# Designing a minibinder for a sigma-70 family protein

The target is a sigma-70 family RNA polymerase sigma factor from Sedimentisphaera, possibly just one domain of it.

Target sequence: MDENLYDHRQAMREKVEDMLRAARGLKRKDRKLIEQYFLEGRSITNLAKSRRKCRQTISSRIRKLLKRLRNYNACYPRSTLGGAIARDYFLRGMSIREISKNRRCSEYRVRKHIRLAEIYKKKKAGAER

Starting binder, 63 residues: SKEEELERLWDELIDLFMQINDNKAQLREKGLSKEQRKAIKSRIESLEKRAFAVIMKINELEQ

Co-folded model of the target and the binder:
């Protein structure tokens, strides 16, 4: 019964560490929210108070961010425009138009890189192998 | 589909992680009785076991 406790906590730690690593690609405010929640252990109530939001708003935001962080492996080399576009879209939730404007790159090109990142994610998930 | 099952499992894991963190934060509050602390710790352990099972299912599907 207790012999599995170490394995349970190690597996959870690894998943949290993976999420914290991916969170480094989030916008600063969102990254701090995830770090304050998981690394510093601050409660939803405490975070809501400090950010002047209701608890539901903070809880919903954390859930949304965690869904973005799952399995994010930066499907593209991070030193390329494609990698930056994938981060903007999948982790930061930016629209194609916003990315196009900020990166001074056509919407067609932005969509192309998003499609390539989706294909890469699918291959890494083993769905096609 | 495999992708739908993975999404469901990740949603469950996220929910479990948040429940675990909320209970851990509750343990840091002052004024809890010995019995309340024991109950919260027991709930955390139960949630951790469920989270581990979900993690194993996720890892199996990603293999």
């Amino acid at each position: 019964m207790d012999e599995n406790l170490y394995d349970h906590r190690q597996a959870m730690r690894e998943k949290v560490e993976d999420m914290l690593r991916a969170a480094r690609g989030l916008k600063r405010k969102d990254r701090k929210l995830i770090e304050q929640y998981f690394l510093e252990g601050r409660s939803i109530t405490n975070l809501a108070k400090s950010r002047r939001k209701c608890r539901q708003t903070i809880s919903s935001r954390i859930r949304k961010l965690l869904k973005r962080l799952r399995n994010y492996n930066a499907c593209y080399p991070r030193s390329t425009l494609g990698g930056a576009i994938a981060r903007d879209y999948f982790l930061r939730g930016m629209s194609i138009r916003e990315i196009s404007k900020n990166r001074r790159c056509s919407e067609y090109r932005v969509r192309k890189h998003i499609r390539l990142a989706e294909i890469y994610k699918k291959k890494k998930a083993g769905a096609e192998r | 589909s495999k992708e739908e099952e993975l999404e469901r499992l990740w949603d469950e894991l996220i929910d479990l992680f948040m429940q675990i963190n909320d209970n851990k934060a509750q343990l840091r509050e002052k004024g809890l009785s010995k019995e309340q602390r024991k109950a919260i710790k027991s709930r955390i352990e139960s949630l951790e076991k469920r989270a581990f099972a979900v993690i194993m299912k996720i890892n199996e599907l990603e293999q």

The target's site is mostly helical, combining hydrophobic residues (Met12, Met19, Tyr37, Phe38, Leu66), basic residues (Arg9, Arg63, Lys67, Arg70) and a loop at Gly41 to Ser43. The binder faces it with two helices.

All structures here, and all verdicts on whether binding rises, falls or holds, are computed rather than measured. Each round mutates the template, the best design so far.

## Round 1

Problem: What does A25I+F52Y do to the starting binder?

Solution: The pair is predicted to bind more tightly and becomes the template. On helix 1, Ala25 touched only the target's Ser43; the larger Ile25 also reaches Tyr37 and Gly41, plausibly filling spare room. On helix 2, Tyr52 keeps the old ring's contacts with target His8 and Ala11. Neither mutation is tested alone.

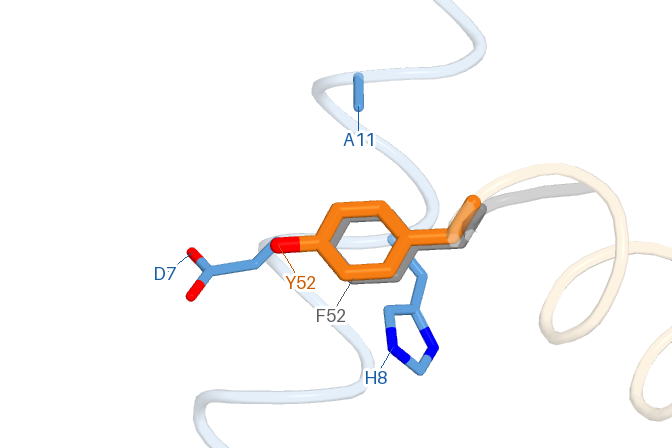
F52Y beside target Asp7, His8 and Ala11, with the old side chain gray, the new one orange and target residues blue. Dashes in these pictures mark polar contacts in a single prediction; some don't hold up in repeat predictions, and the text doesn't count them.

## Round 2

Problem: How does E7H+M18Q+R28L+A51L fare?

Solution: The predicted loss is large, and no reliable bound structure emerges. The binder's Met18 sat against target Tyr37, Ile62, Arg63 and Leu66. Polar glutamine may suit this largely greasy patch poorly, but four simultaneous mutations leave the cause open.

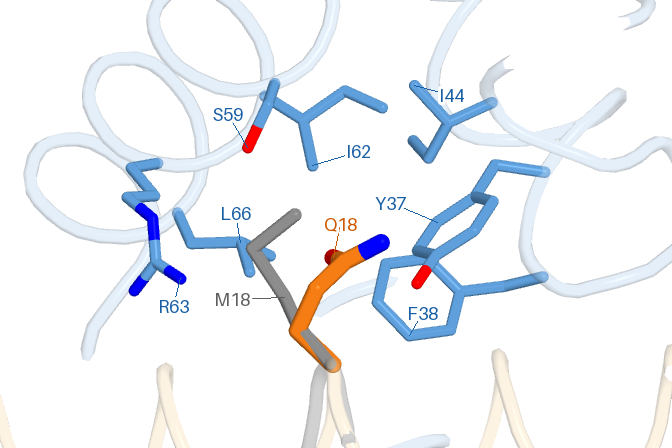
M18Q overlaid on the template's pose, near target Tyr37, Ile62, Arg63 and Leu66.

## Round 3

Problem: What follows from E7R+N21D?

Solution: The modelled interface deteriorates sharply, leaving the binder's placement uncertain. Its Asn21 lay against target Tyr37 and Phe38 and hydrogen-bonded to the Tyr37 backbone. Aspartate has a similar shape, but cannot donate a hydrogen bond and may be costly to bury. Arg7 could also contribute by facing the target's like-charged Arg70.

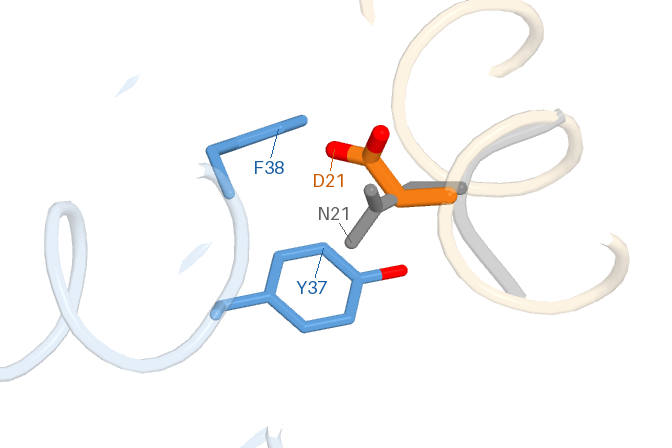
N21D overlaid on the template's pose, beside target Tyr37 and Phe38.

## Round 4

Problem: Does E7D+M18I shift the balance?

Solution: Predicted binding is about the same, so the template stays. The binder's Asp7 forms a salt bridge with target Arg70, which Glu7 only grazed. Ile18 loses some packing on Tyr37 but keeps the backbone hydrogen bond to it, along with contacts to Ile62, Arg63 and Leu66. Another hydrophobic residue apparently serves here.

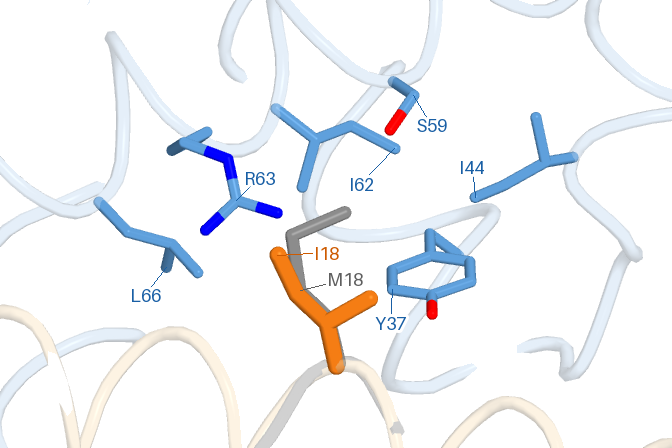
M18I among target Tyr37, Ile62, Arg63 and Leu66.

## Round 5

Problem: What happens with E7V+I14A+M18P+A51R?

Solution: This variant is predicted to bind far more weakly and cannot be placed with confidence. Alanine shortens the binder's Ile14, which rested on target Arg63, Leu66 and Lys67. Proline at 18 may distort helix 1, and Arg51 puts a charge near target Met12. Any of these could be responsible.

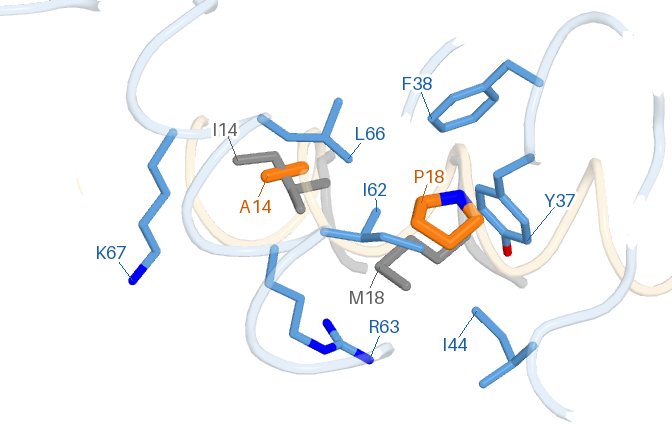
M18P and I14A overlaid on the template's pose, near target Tyr37, Ile62, Leu66 and Lys67.

## Round 6

Problem: Where does E7R+W10L+R28E+I55N leave the binder?

Solution: The modelled interface is about as good as before, and the template stands. Leu10 keeps target Arg70 but loses Asn71, while Asn55 keeps Met12 but loses Lys15. Glu28 gives up a hydrogen bond to the Glu40 backbone. These positions seem forgiving, though new helix 2 contacts may compensate. Tolerance of Arg7 here points toward N21D as the trouble in round 3.

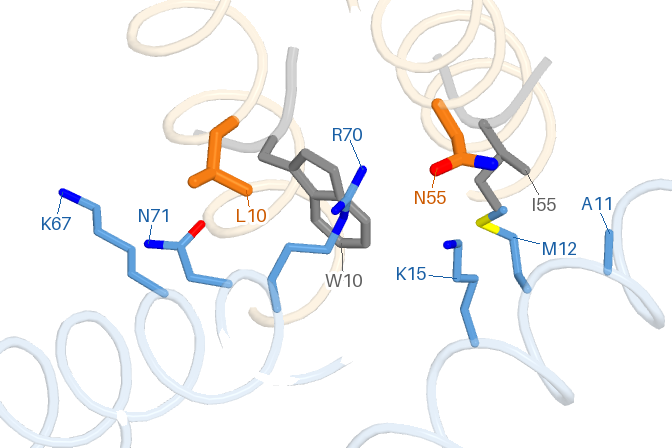
I55N and W10L near target Met12, Lys15, Arg70 and Asn71.

## Round 7

Problem: What is the effect of E7D+D15T+I25K+E48T?

Solution: A large predicted loss results. The binder's Asp15 and Glu48 lose their salt bridges to target Arg63 and Arg9, although Thr15 still hydrogen-bonds to Arg63 and Asp7 pairs with Arg70. Lys25 reaches the target loop but brings positive charge near Arg42. A poorer charge match is a reasonable inference.

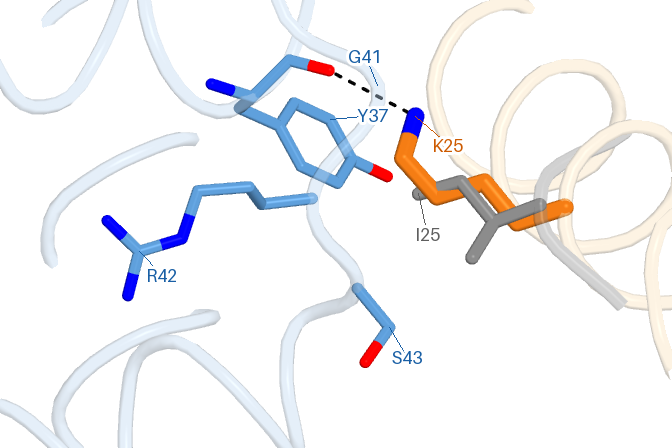
I25K beside target Tyr37, Gly41, Arg42 and Ser43.

## Round 8

Problem: How does I25Q+E48Q compare with the template?

Solution: It is predicted to bind more weakly. Gln25 hydrogen-bonds to the target's Gly41 backbone but leaves Tyr37. Neutral Gln48 rests on target Met12 instead of pairing with Arg9. The new contacts apparently fail to repay the lost packing and salt bridge.

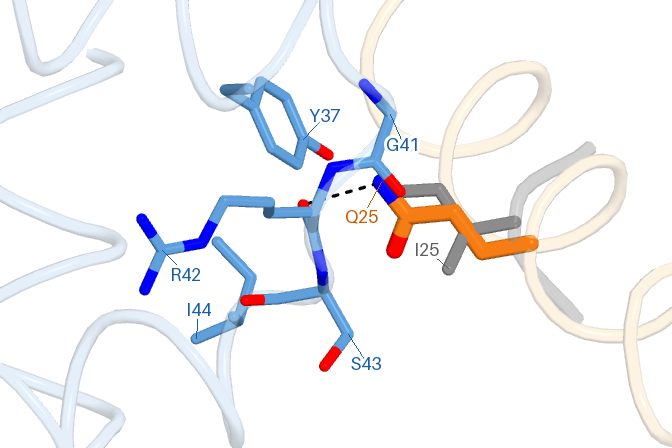
I25Q near target Tyr37 and the Gly41 to Ser43 loop.

## Round 9

Problem: What comes of W10Y+N21V?

Solution: The modelled interface deteriorates greatly, and the binder shifts position. Val21 still touches target Tyr37 but loses the hydrogen bond and the Phe38 contact. Tyr10 only brushes Lys15 and Arg70, and the salt bridge from binder Asp11 to target Lys67 disappears. Since leucine was tolerated at 10, position 21 is the likelier cause.

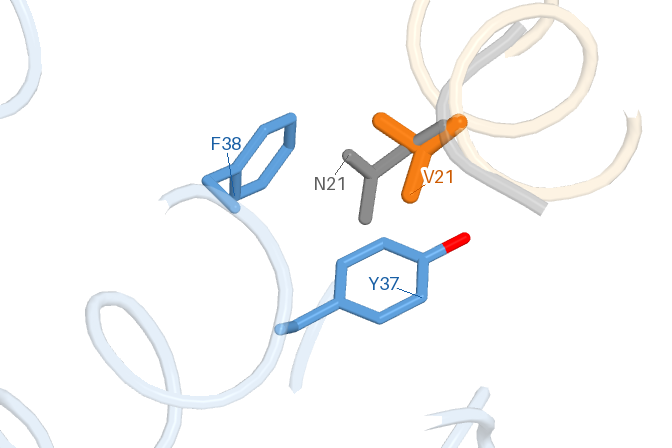
N21V beside target Tyr37 and Phe38.

## Round 10

Problem: What does M18I+K30A bring?

Solution: There is no clear predicted gain or loss, and neither mutation is kept. Ile18 again sits on target Ile62, Arg63 and Leu66, much as methionine did. Binder position 30 lies in a loop and makes no lasting target contact as either lysine or alanine.

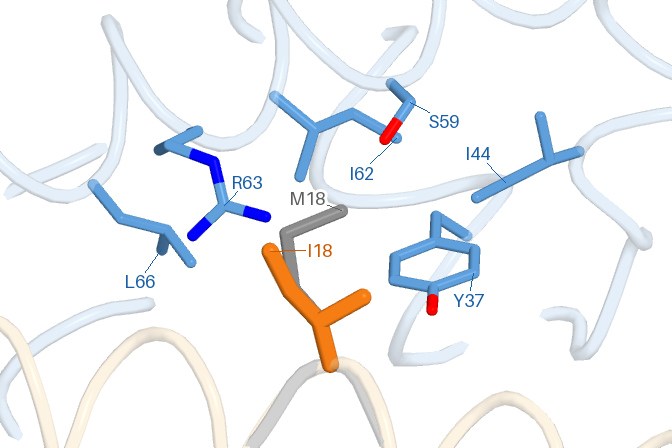
M18I facing target Ile62, Arg63 and Leu66.

## Round 11

Problem: How does the binder respond to M18E+I25L+E45D+K49R?

Solution: It is predicted to bind much more weakly, with no dependable bound arrangement. Glu18 would put a charge against the target's Ile62 and Leu66, probably at a high cost in lost hydration. Leu25 stays hydrophobic but changes shape, and the two helix 2 mutations preserve charge.

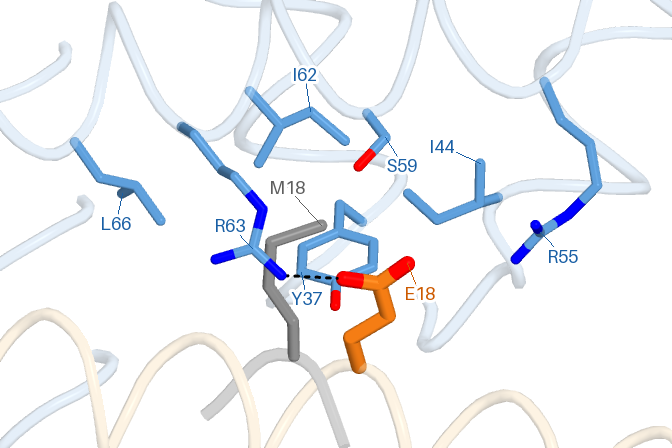
M18E overlaid on the template's pose, near target Tyr37, Ile62, Arg63 and Leu66.

## Round 12

Problem: What do E45D+K49R do by themselves?

Solution: Predicted binding is essentially unchanged, so the template remains. Glu45 had no persistent partner, whereas Asp45 hydrogen-bonds to target His8 and pairs with Arg9. Arg49 touches His8 as lysine did. Exposed polar contacts may add little because water competes for them. The loss in round 11 thus points to M18E, I25L or both.

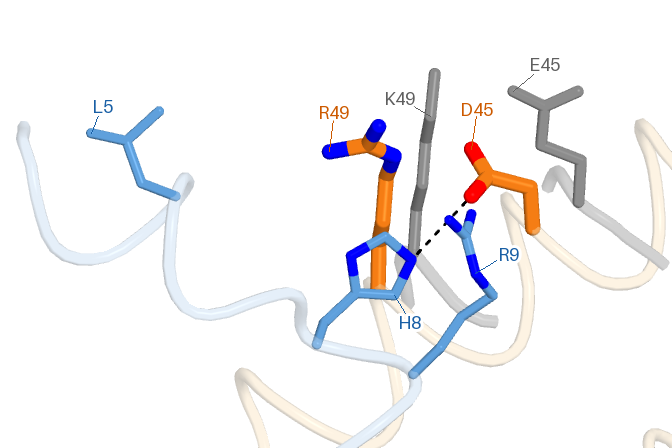
E45D and K49R near target Leu5, His8 and Arg9.

## Round 13

Problem: What should we expect from D15P+D22I?

Solution: The predicted loss is severe, with no trustworthy placement of the binder. Its Asp15 paired with target Arg63, and its Asp22 hydrogen-bonded to Tyr37. Neither new side chain can make those bonds, and proline may also kink helix 1.

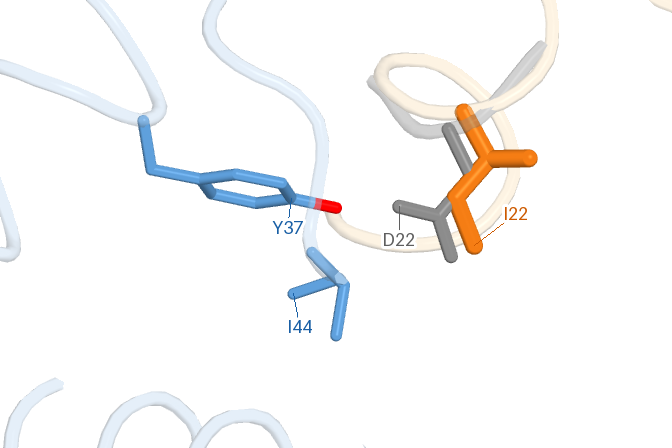
D22I overlaid on the template's pose, near target Tyr37 and Ile44.

## Round 14

Problem: How does M18T+R28S turn out?

Solution: The modelled interface deteriorates markedly. Thr18 keeps the backbone hydrogen bond to target Tyr37 but loses all of methionine's packing, and Ser28 no longer reaches Glu40. Because Arg28 was replaceable in round 6, the small, polar residue at 18 is the stronger suspect.

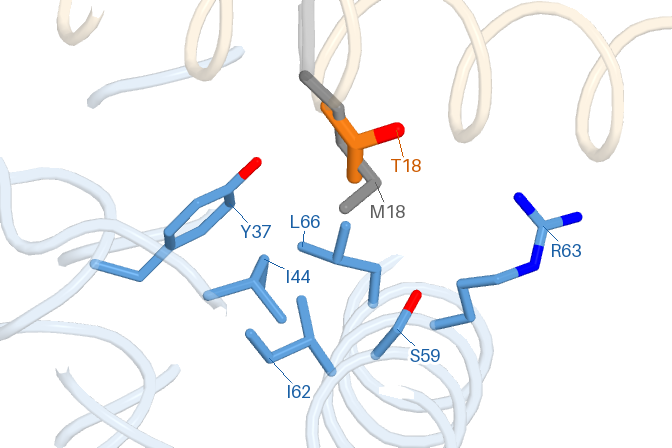
M18T near target Tyr37, Ile62, Arg63 and Leu66.

## Round 15

Problem: What results from K2R+I25E+R28H+Q63E?

Solution: This binder is predicted to bind more weakly. Glu25 hydrogen-bonds to target Ser43 but abandons Tyr37 and Gly41, and His28 loses the bond to Glu40. Binder residues 18 and 21 also lose their hydrogen bonds to Tyr37, while 2 and 63 are peripheral. A loosened grip around Tyr37 may explain the decline.

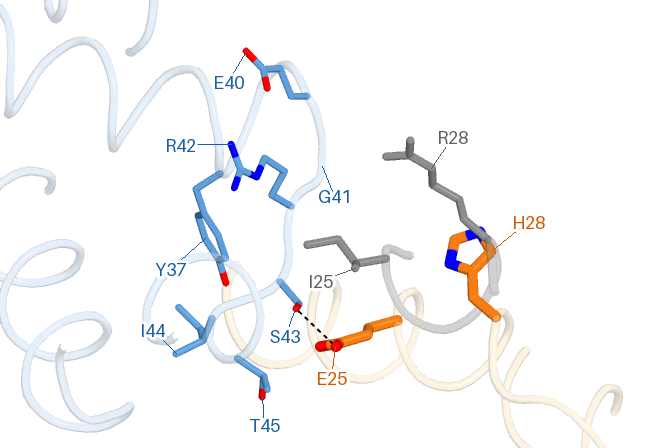
I25E and R28H near target Tyr37, Glu40, Gly41 and Ser43.

## Round 16

Problem: Does E7D+F17L+N21Q+Q26D alter the prediction?

Solution: The modelled interface holds roughly level, and the template is retained. Gln21 preserves asparagine's hydrogen bond and its packing on target Tyr37 and Phe38, suggesting that the neutral amide is what matters. Leu17 keeps Met12 and Met19 but loses Lys15. Asp7 again pairs with Arg70, and Asp26 has no stable partner.

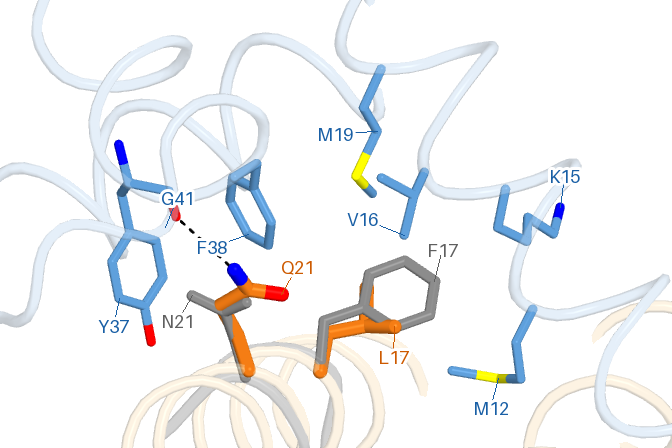
F17L and N21Q near target Met12, Met19, Tyr37 and Phe38.

## Round 17

Problem: What is the verdict on F17I+M18I+I20V+Q63L?

Solution: The set gives a predicted gain and becomes the template. Ile17 keeps target Met12 and Met19 while exchanging Lys15 for Val16 and Phe38. Val20 settles on Met12, which Ile20 only skimmed. Ile18 packs as in earlier rounds, and Leu63 hardly meets the target. A closer hydrophobic fit is plausible, but no single mutation can be credited.

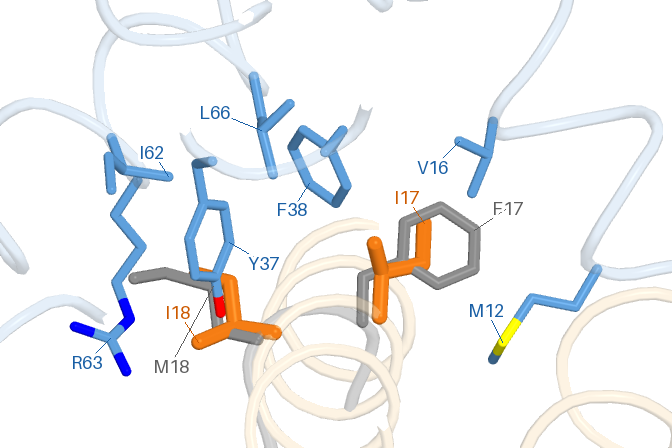
M18I and F17I among target Met12, Val16, Phe38, Ile62 and Leu66.

## Round 18

Problem: What difference does E3A+K24E make?

Solution: Predicted binding stays about level, and the mutations are not adopted. Neither helix 1 position holds a steady target contact before or after, which may explain why even a charge reversal matters little.

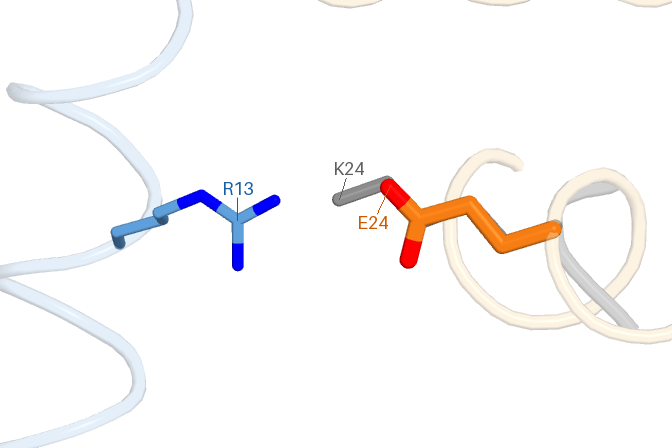
K24E with target Arg13.

## What this target wants

The best design is the round 17 template, carrying F17I+M18I+I20V+A25I+F52Y+Q63L. It is predicted to bind far more tightly than the starting binder, with a confidently modelled interface.

Final sequence: SKEEELERLWDELIDLIIQVNDNKIQLREKGLSKEQRKAIKSRIESLEKRAYAVIMKINELEL

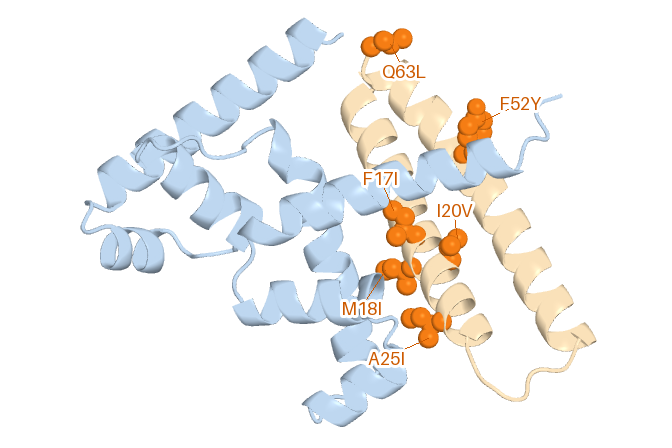
The final complex, with the target pale blue, the binder pale orange and side chains that differ from the start as orange spheres.

The predictions favor a hydrophobic face on binder helix 1: Ile14 and methionine or isoleucine at 18 against target Leu66, Ile17 and Val20 against Met12, and Ile25 beside Tyr37. They also favor a neutral amide at 21, bonded to the Tyr37 backbone, with Asp22 as a further partner for Tyr37.

Around this core, the preferred design sets binder Glu7, Asp11, Asp15 and Glu48 against target Arg70, Lys67, Arg63 and Arg9, and Tyr52 against His8. Adding salt bridges at 7 or 45 brings no clear predicted gain.

Most of these lessons are inferred from combined mutations. With that caution, the predictions argue against polar or charged residues at 18 and 25, aspartate or valine at 21, removing the acids at 15 and 48, and proline within helix 1.